User: The target is a pseudouridine synthase from the Parcubacteria group: MTIIYDSPDMVAVNKPAGIITHPVDATDTQLSIAGWFREHYPASAGVGDEPTIRPGIMHRLDKTTSGVLLLAKTQQAFDALKAQFKNRTISKEYRALVHGIIHENQGTIEKHITRSRRAAFKMRVGDESEGRPAVTMYAVLQRFMQNDDNGEAKDASEGATYLSVFPKTGRTHQIRVHLQAIHHPIIGDQKYGFKRMDHHGLERLFLHAYAVECLSPTGVRLRLEAELPPDLQRVLDSLAAKNV
The starting nanobody is: QVQLVESGGGSVQAGGSLRLSCAASGSTLGIWSYGWFRQAPGKEREGVAALIRVEDKTYYADSVKGRFTVSLDNAKNTVYLQMNSLKPEDTALYYCAAGRSLLISGVYEEDFAYWGQGTQVTVSA

In silico complex, binder last:
């Protein structure tokens, strides 16, 4: 576990992909950030609104998502940070690689998120009468066009686009579902990708919580960053080397 | 590393207008905010205007509200400051700045990591 920032009031970690933030209930004994936090900060094990399950935790990342996660060491810090997430005065920046070329340099996706009626544990977009409102903004960082085996340019739907992604709300699978809804699912997404999608050798979701900007519990502005992990960086490097 | 080059400064009479440009070149990856600052002789540098690239949010110093407009041309990576109804107290060296923060709430130097060399604006009575 990599520690990005450690103070008397809070800690920020770089969560690896494949580790959950916290279990649903006490019967789930898999490795979690909650378990790690309880072990390494036992004096803080009572912090939060449900400390037996999620000590110090006021926001979460999906199991397959890597990157910055904040943890409160004191109840005062927990309350201060939680208020910032609720009031949306925290800035969250993700890095994502999506299938296809997004031609617009930036955009906003405003679509409600609801549970799928047909597939357990899947989310979908809904109309205004379904689910919860959700807002995701993005900006294009780089576009990757590829040639086929004959040296001919592949169609734009076969390329890839590297994004900064800024969720303004925090609905379950929001970024994944919103990018799918605009026909640019995330590379490596086994749940929301389409059949026969090229994942460029990646066996996990290309989604990384790159930065969180917030006020510390003492009012100091912080920008906490986690470098892109090597597995994701290798995919970008490979695409850049082949880019036309 | 982003490089910022200002242009469009000059001399103008009170009541006139000028448009400053700031061309951003090099790596603009992860640059989310731009600002304009100014420094009159013998004074501290002060914030003038700022914008957040991804959101349509702008900020202005009270002394310039209604007279100055900041804007961004994403295609050209160029930030503009349109200055109308200029006054002698607007005379200053004007700097363009760029930063990585999306949480700016005004025009404050600590939010900006990259700076141009400045362009002079002189407003005569």
């Amino acid at each position: 576990m990599t520690i990005i920032y450690d103070s008397p009031d809070m800690v920020a970690v770089n969560k690896p992909a494949g580790i959950i933030t916290h279990p649903v209930d006490a019967t789930d004994t898999q490795l979690s950030i909650a378990g790690w936090f309880r072990e390494h900060y036992p004096a803080s094990a009572g912090v939060g609104d449900e400390p037996t399950i999620r000590p110090g935790i006021m926001h979460r990342l999906d199991k397959t998502t890597s990157g910055v996660l904040l943890l409160a060491k004191t109840q005062q810090a927990f309350d201060a940070l939680k208020a910032q997430f609720k009031n949306r005065t925290i800035s969250k920046e993700y890095r994502a690689l999506v299938h296809g070329i997004i031609h617009e340099n930036q955009g906003t996706i405003e679509k409600h998120i609801t549970r799928s009626r047909r597939a357990a544990f899947k989310m979908r977009v809904g109309d205004e009468s379904e689910g919860r409102p959700a807002v995701t903004m993005y900006a294009v960082l780089q576009r990757f066009m590829q040639n086929d085996d004959n040296g001919e340019a592949k169609d734009a739907s076969e390329g890839a686009t590297y994004l900064s992604v800024f969720p303004k709300t925090g609905r379950t699978h929001q970024i994944r579902v919103h990018l799918q809804a605009i026909h640019h699912p995330i590379i490596g997404d086994q749940k929301y990708g389409f059949k026969r999608m090229d994942h460029h050798g990646l066996e996990r979701l290309f989604l990384h919580a790159y930065a969180v900007e917030c006020l510390s519990p003492t009012g100091v502005r912080l920008r906490l960053e986690a470098e892109l992990p090597p597995d994701l960086q290798r995919v970008l490097d490979s695409l850049a080397a082949k880019n036309v | 590393q982003v490089q910022l080059v200002e242009s469009g400064g000059g001399s103008v009479q009170a009541g006139g207008s000028l448009r400053l440009s700031c061309a951003a070149s090099g790596s603009t990856l992860g640059i989310w905010s731009y600002g304009w600052f100014r420094q009159a002789p013998g004074k501290e540098r002060e914030g003038v205007a700022a914008l957040i690239r991804v959101e349509d949010k702008t900020y202005y110093a009270d002394s310039v509200k209604g007279r100055f407009t900041v804007s961004l041309d994403n295609a050209k990576n160029t930030v503009y400051l349109q200055m109308n109804s200029l006054k002698p107290e607007d005379t200053a060296l004007y700097y363009c700045a760029a930063g990585r923060s999306l949480l700016i709430s005004g025009v404050y130097e600590e939010d900006f990591a990259y700076w141009g060399q400045g362009t002079q604006v002189t407003v005569s009575a």
Where do they meet?

Model: All structures and binding effects here are computed, not measured. Numbering runs sequentially along each chain.

The site consists mostly of strands. The binder's Leu29 and Trp32 (CDR1), Val54 (CDR2) and Leu102 (CDR3) cover a hydrophobic patch formed by target Met137, Ala139, Leu141 and Phe166. CDR3 also meets the target's charged Glu213, Arg221, Arg223 and Glu225.

User: In which direction does Leu29Trp/Leu103Gly/Ser105Lys/Asp111Glu push binding?

Model: Downward, by prediction. In the parent sequence, Leu29 rests against target Leu141, and Leu103 against target Ser91 and Glu213. Tryptophan may crowd the first site while glycine empties the second, but this design has no reliable placement to confirm it.

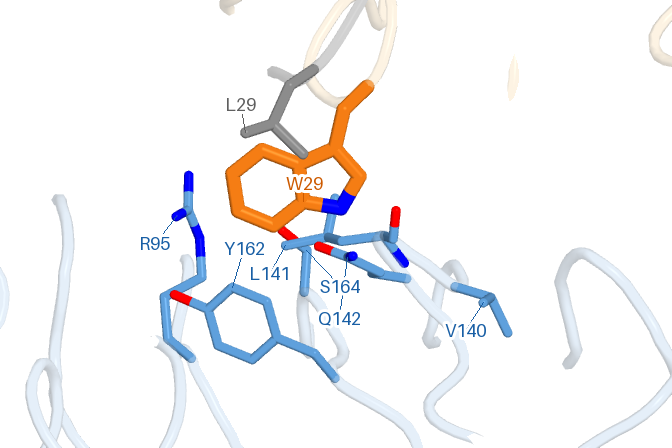
Leu29Trp is overlaid on the parent pose near target Leu141, with the old side chain gray, the new one orange and target residues blue. Only one of the repeated predictions is pictured each time, with dashes for its possible hydrogen bonds; a bond that most other predictions lack is treated as absent in the text.

User: Does Arg53Gly/Glu55Leu/Ser101Asp/Asp111Tyr make the binder stickier?

Model: No, it is predicted to be less sticky, and its new contacts are uncertain. The substitutions remove the charges that let binder Glu55 and Asp111 form salt bridges with target Lys168 and Arg221. Binder Asp101 might also repel target Glu213.

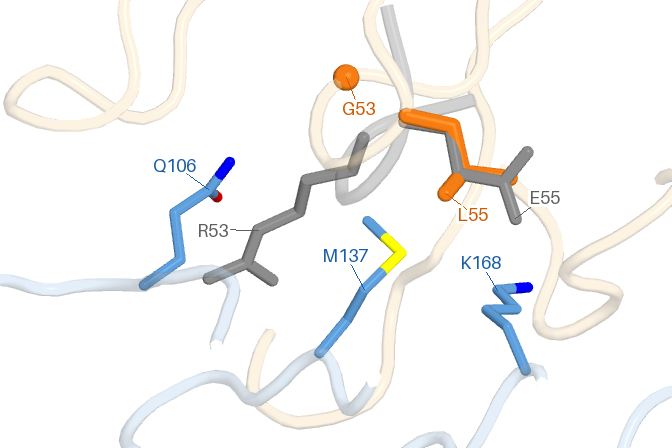
Glu55Leu and Arg53Gly are overlaid on the parent pose beside target Gln106, Met137 and Lys168.

User: How would Leu29Tyr/Trp32Met/Val54Tyr/Asp111Trp change engagement?

Model: It weakens predicted engagement, leaving no convincing pose. Binder Trp32 hydrogen-bonds to target Glu93, which methionine is unlikely to reproduce, and the three new aromatic side chains may be hard to accommodate.

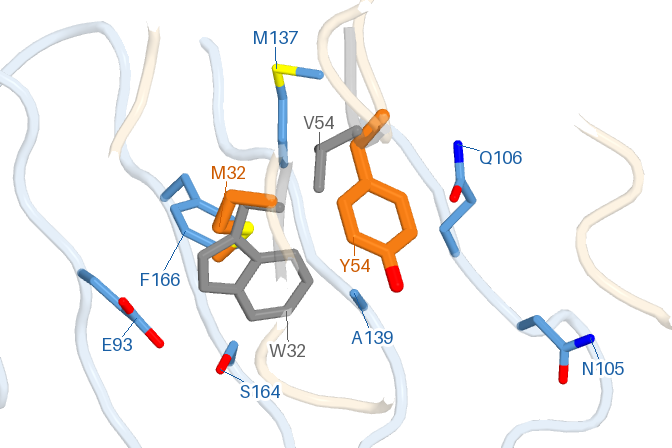
Trp32Met and Val54Tyr are overlaid on the parent pose near target Glu93, Met137 and Phe166.

User: Predict the consequence of Trp32His/Asp111Arg for engagement.

Model: Weaker engagement is expected. Histidine offers the target's hydrophobic patch less surface than tryptophan, and arginine reverses the charge paired with target Arg221. Without a dependable structure, neither substitution can be singled out.

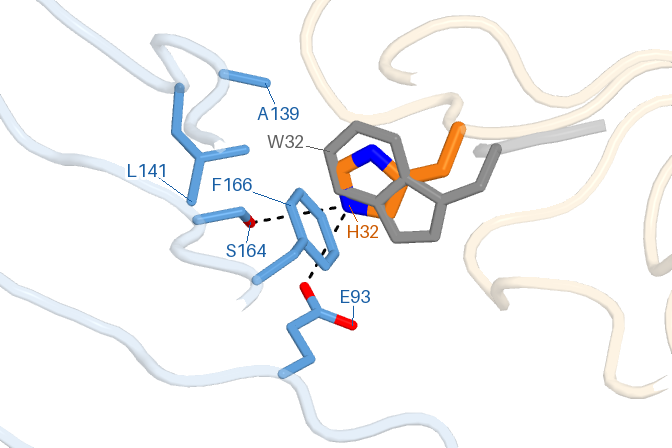
Trp32His is shown with target Glu93, Ser164 and Phe166.

User: Does Leu29Ile/Ser101Pro/Leu102Ala/Ser105Glu make a better binder?

Model: No, a worse one in the predictions, with no settled orientation. Proline lacks the hydrogen-bond donors of binder Ser101, which bonds to target Glu213 and Arg221. Alanine would probably also cover less of target Phe166 than binder Leu102 does.

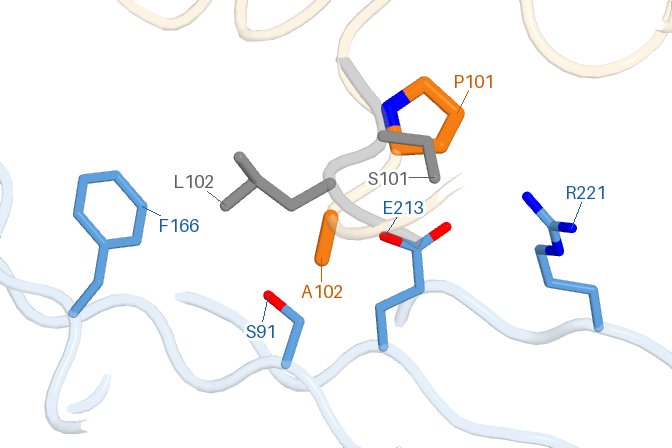
Leu102Ala and Ser101Pro are overlaid on the parent pose near target Phe166, Glu213 and Arg221.

User: Tell me whether Leu29Phe/Trp32His/Leu102Asn/Leu103Asn improves affinity.

Model: No, predicted affinity drops. The parent's Leu102 lies against target Phe166, and its Leu103 against target Ser91 and Glu213. Making both polar plausibly costs packing, although the new arrangement is unresolved and the CDR1 substitutions could contribute.

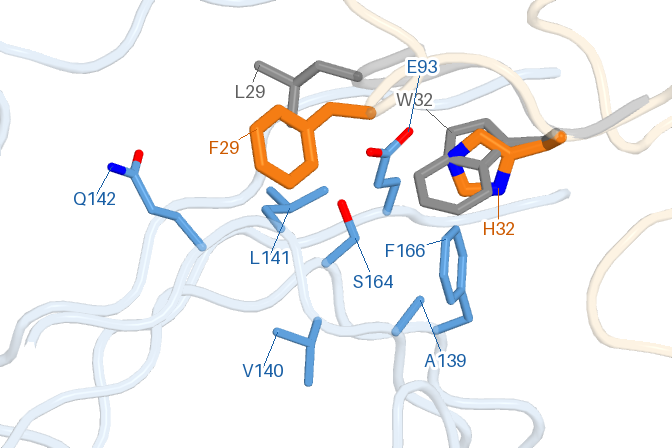
Trp32His and Leu29Phe are overlaid on the parent pose near target Glu93, Leu141 and Phe166.

User: Which way does Arg100Tyr/Ile104His/Ser105Pro/Asp111Ser push binding?

Model: Downward, as computed. Neutral replacements for binder Arg100 and Asp111 cannot keep the salt bridges to target Glu225 and Arg221. Binder Ile104 and Ser105 only graze the target, though proline could reshape their loop. No trustworthy pose emerges to test either idea.

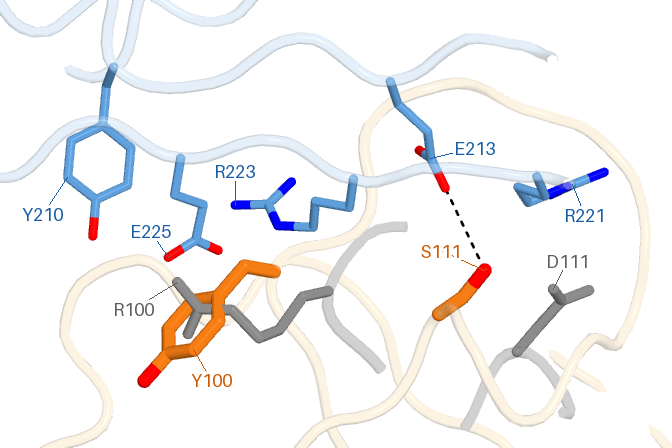
Arg100Tyr and Asp111Ser are shown with target Arg221, Arg223 and Glu225.

User: Does Trp32Tyr/Leu103Phe make it stickier?

Model: No, it is modelled as less sticky, and its placement is unclear. Tyrosine stays aromatic but puts its donor elsewhere, perhaps missing target Glu93. Phenylalanine may fit less comfortably than leucine against target Ser91 and Glu213.

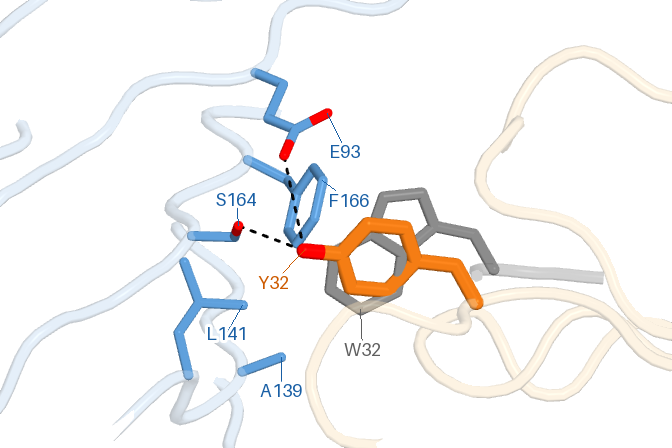
Trp32Tyr is shown among target Glu93, Leu141 and Phe166.

User: How would Val54Gln/Arg100Gly/Ser101Gln/Leu102Ile change engagement?

Model: Computed engagement weakens. Binder Val54, which touches target Met137 and Phe166, becomes polar, while glycine gives up the salt bridge to target Glu225 and may loosen CDR3. These are inferences from the parent, since the design cannot be placed reliably.

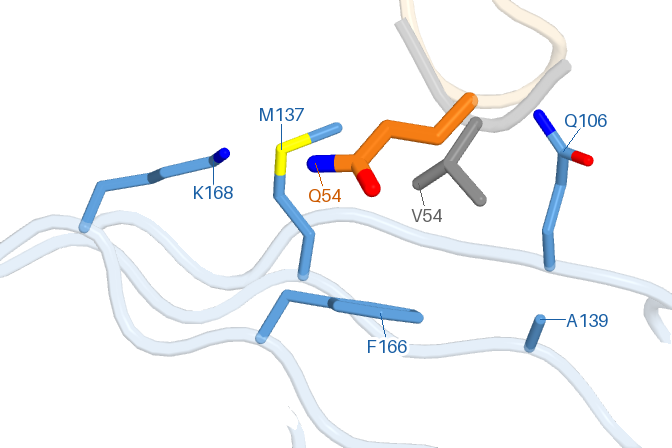
Val54Gln is overlaid on the parent pose beside target Met137 and Phe166.

User: Predict what Trp32Arg/Ser101Arg does to engagement.

Model: It probably weakens, according to the predictions. Arginines could in principle pair with target Glu93 and Glu213, the hydrogen-bond partners of the residues they replace, but no credible complex results. Their length may outweigh any charge attraction. The starting nanobody remains the parent sequence.

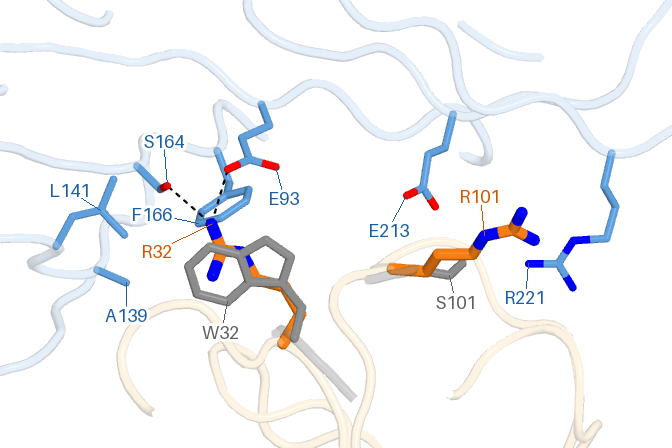
Trp32Arg and Ser101Arg are shown with target Glu93, Phe166, Glu213 and Arg221.

User: Does Trp32His/Leu102Ile make a better binder?

Model: Yes, a far better one by prediction, and it becomes the parent sequence. Binder His32 gives up much of tryptophan's packing but still touches target Phe166, keeps the hydrogen bond to target Glu93 and adds one to target Ser164. Its compact ring, with two nitrogens, seems suited to these polar neighbours.

Binder Ile102 stays against target Phe166 but loses its backbone hydrogen bond to target Glu213. Binder Val54, Asn74 and Leu103 gain contacts with target Tyr138, Asn105 and Thr89 respectively, suggesting that the nanobody settles differently. The credit belongs to the pair, as each substitution also appears in earlier losing combinations.

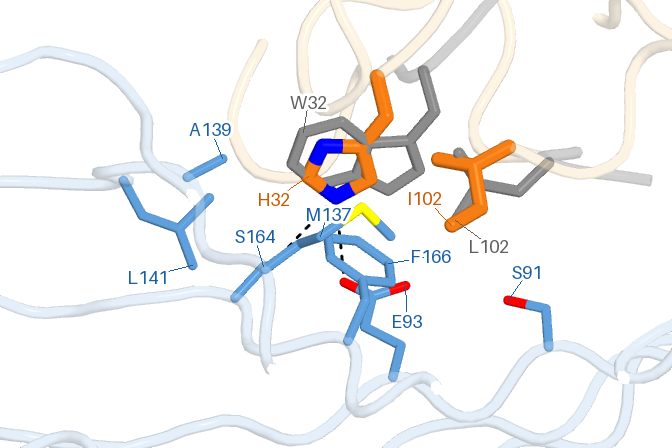
Trp32His and Leu102Ile are shown with target Glu93, Ser164 and Phe166.

User: Tell me whether Gly30Met/Val54Thr/Arg100Asp/Ser101Ile improves affinity.

Model: No, predicted affinity drops sharply, and the pose becomes uncertain. Aspartate would face target Glu225 with a like charge, isoleucine lacks serine's hydroxyl for target Glu213, and threonine brings polarity beside target Met137 and Phe166. Any of these could contribute.

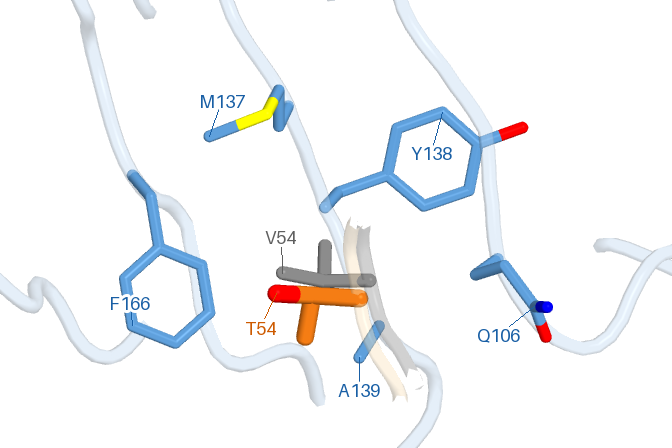
Val54Thr is overlaid on the parent pose near target Met137, Tyr138 and Phe166.

User: In which direction does Leu29Met/Gly30Val push binding?

Model: Steeply downward, by prediction. Binder Met29 touches target Leu141 as leucine does, while binder Val30 loses only glycine's faint contact with target Arg95 and Leu141. That hardly explains so large a drop. Perhaps CDR1 needs a backbone shape that glycine allows.

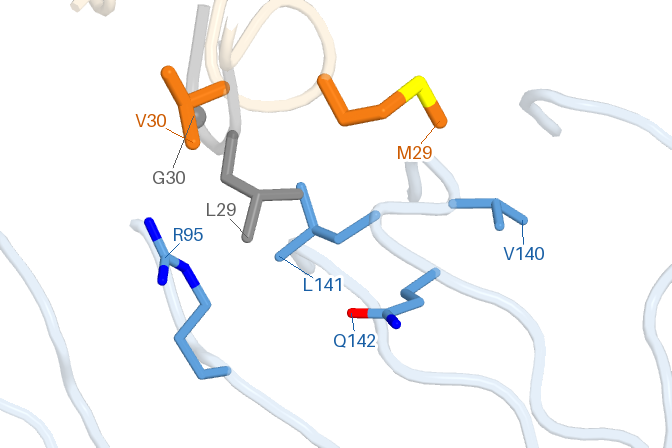
Leu29Met and Gly30Val are shown near target Arg95 and Leu141.

User: Does Leu29Val/Ile52Val/Asp111Arg/Ala113Asp make it stickier?

Model: Yes, it is predicted to be stickier, and it becomes the parent sequence. Binder Val29 keeps the contact with target Leu141, while binder positions 52 and 113 have no lasting target contact before or after. Binder Asp111 only brushes target Arg221 in the previous parent, so there is no salt bridge to lose, and the new arginine lies against that residue despite their like charges. Arginines can stack, but the contacts do not establish which substitution helps.

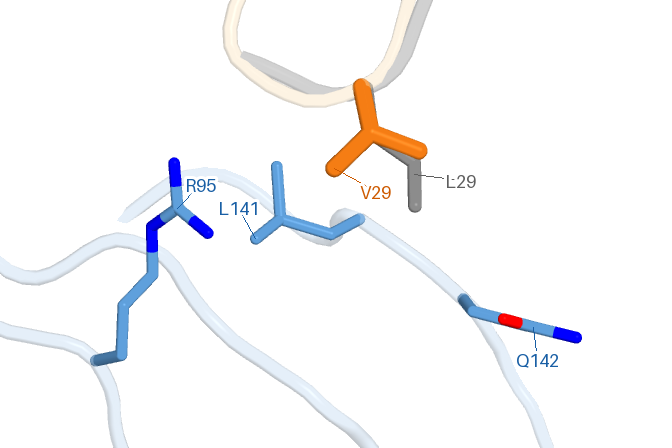
Leu29Val is shown with target Arg95, Leu141 and Gln142.

User: Which design is best overall?

Model: The one carrying Leu29Val/Trp32His/Ile52Val/Leu102Ile/Asp111Arg/Ala113Asp. It is predicted to bind far better than the start, with moderate confidence in its interface.

Its sequence is: QVQLVESGGGSVQAGGSLRLSCAASGSTVGIHSYGWFRQAPGKEREGVAALVRVEDKTYYADSVKGRFTVSLDNAKNTVYLQMNSLKPEDTALYYCAAGRSILISGVYEERFDYWGQGTQVTVSA

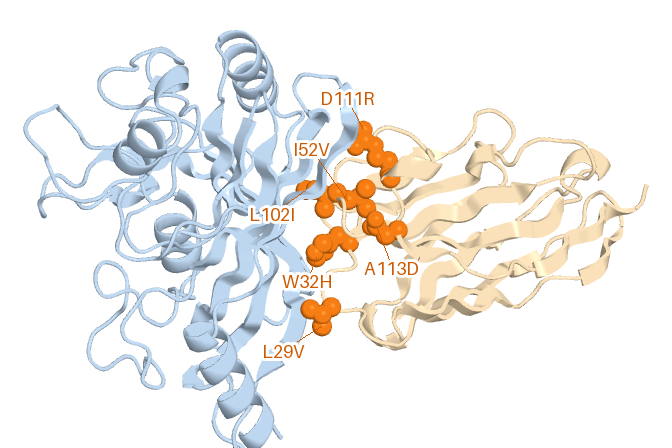
The final complex shows the target in pale blue and the binder in pale orange, with substituted side chains as orange spheres.

User: What does this target want from a binder?

Model: The predictions favor medium-sized aliphatic side chains on the hydrophobic patch: binder Val29 against target Leu141, binder Val54 against target Met137 and Phe166, and binder Ile102 against that same phenylalanine. Together with Ile102, they favor histidine at binder position 32, hydrogen-bonding to target Glu93 and Ser164.

Along the charged strands, the favored designs keep binder Arg100 for target Glu225, binder Ser101 for target Glu213, and binder Leu103 for packing against target Ser91 and Glu213. Binder position 111 need not be acidic.

The predictions disfavor combinations that put aromatics at binder position 29, replace Gly30, Arg100 or Ser101, or make positions 54, 102 or 103 polar. Every design changes several residues at once, so these preferences are tentative, and a substitution from a losing combination can still belong in a winning one.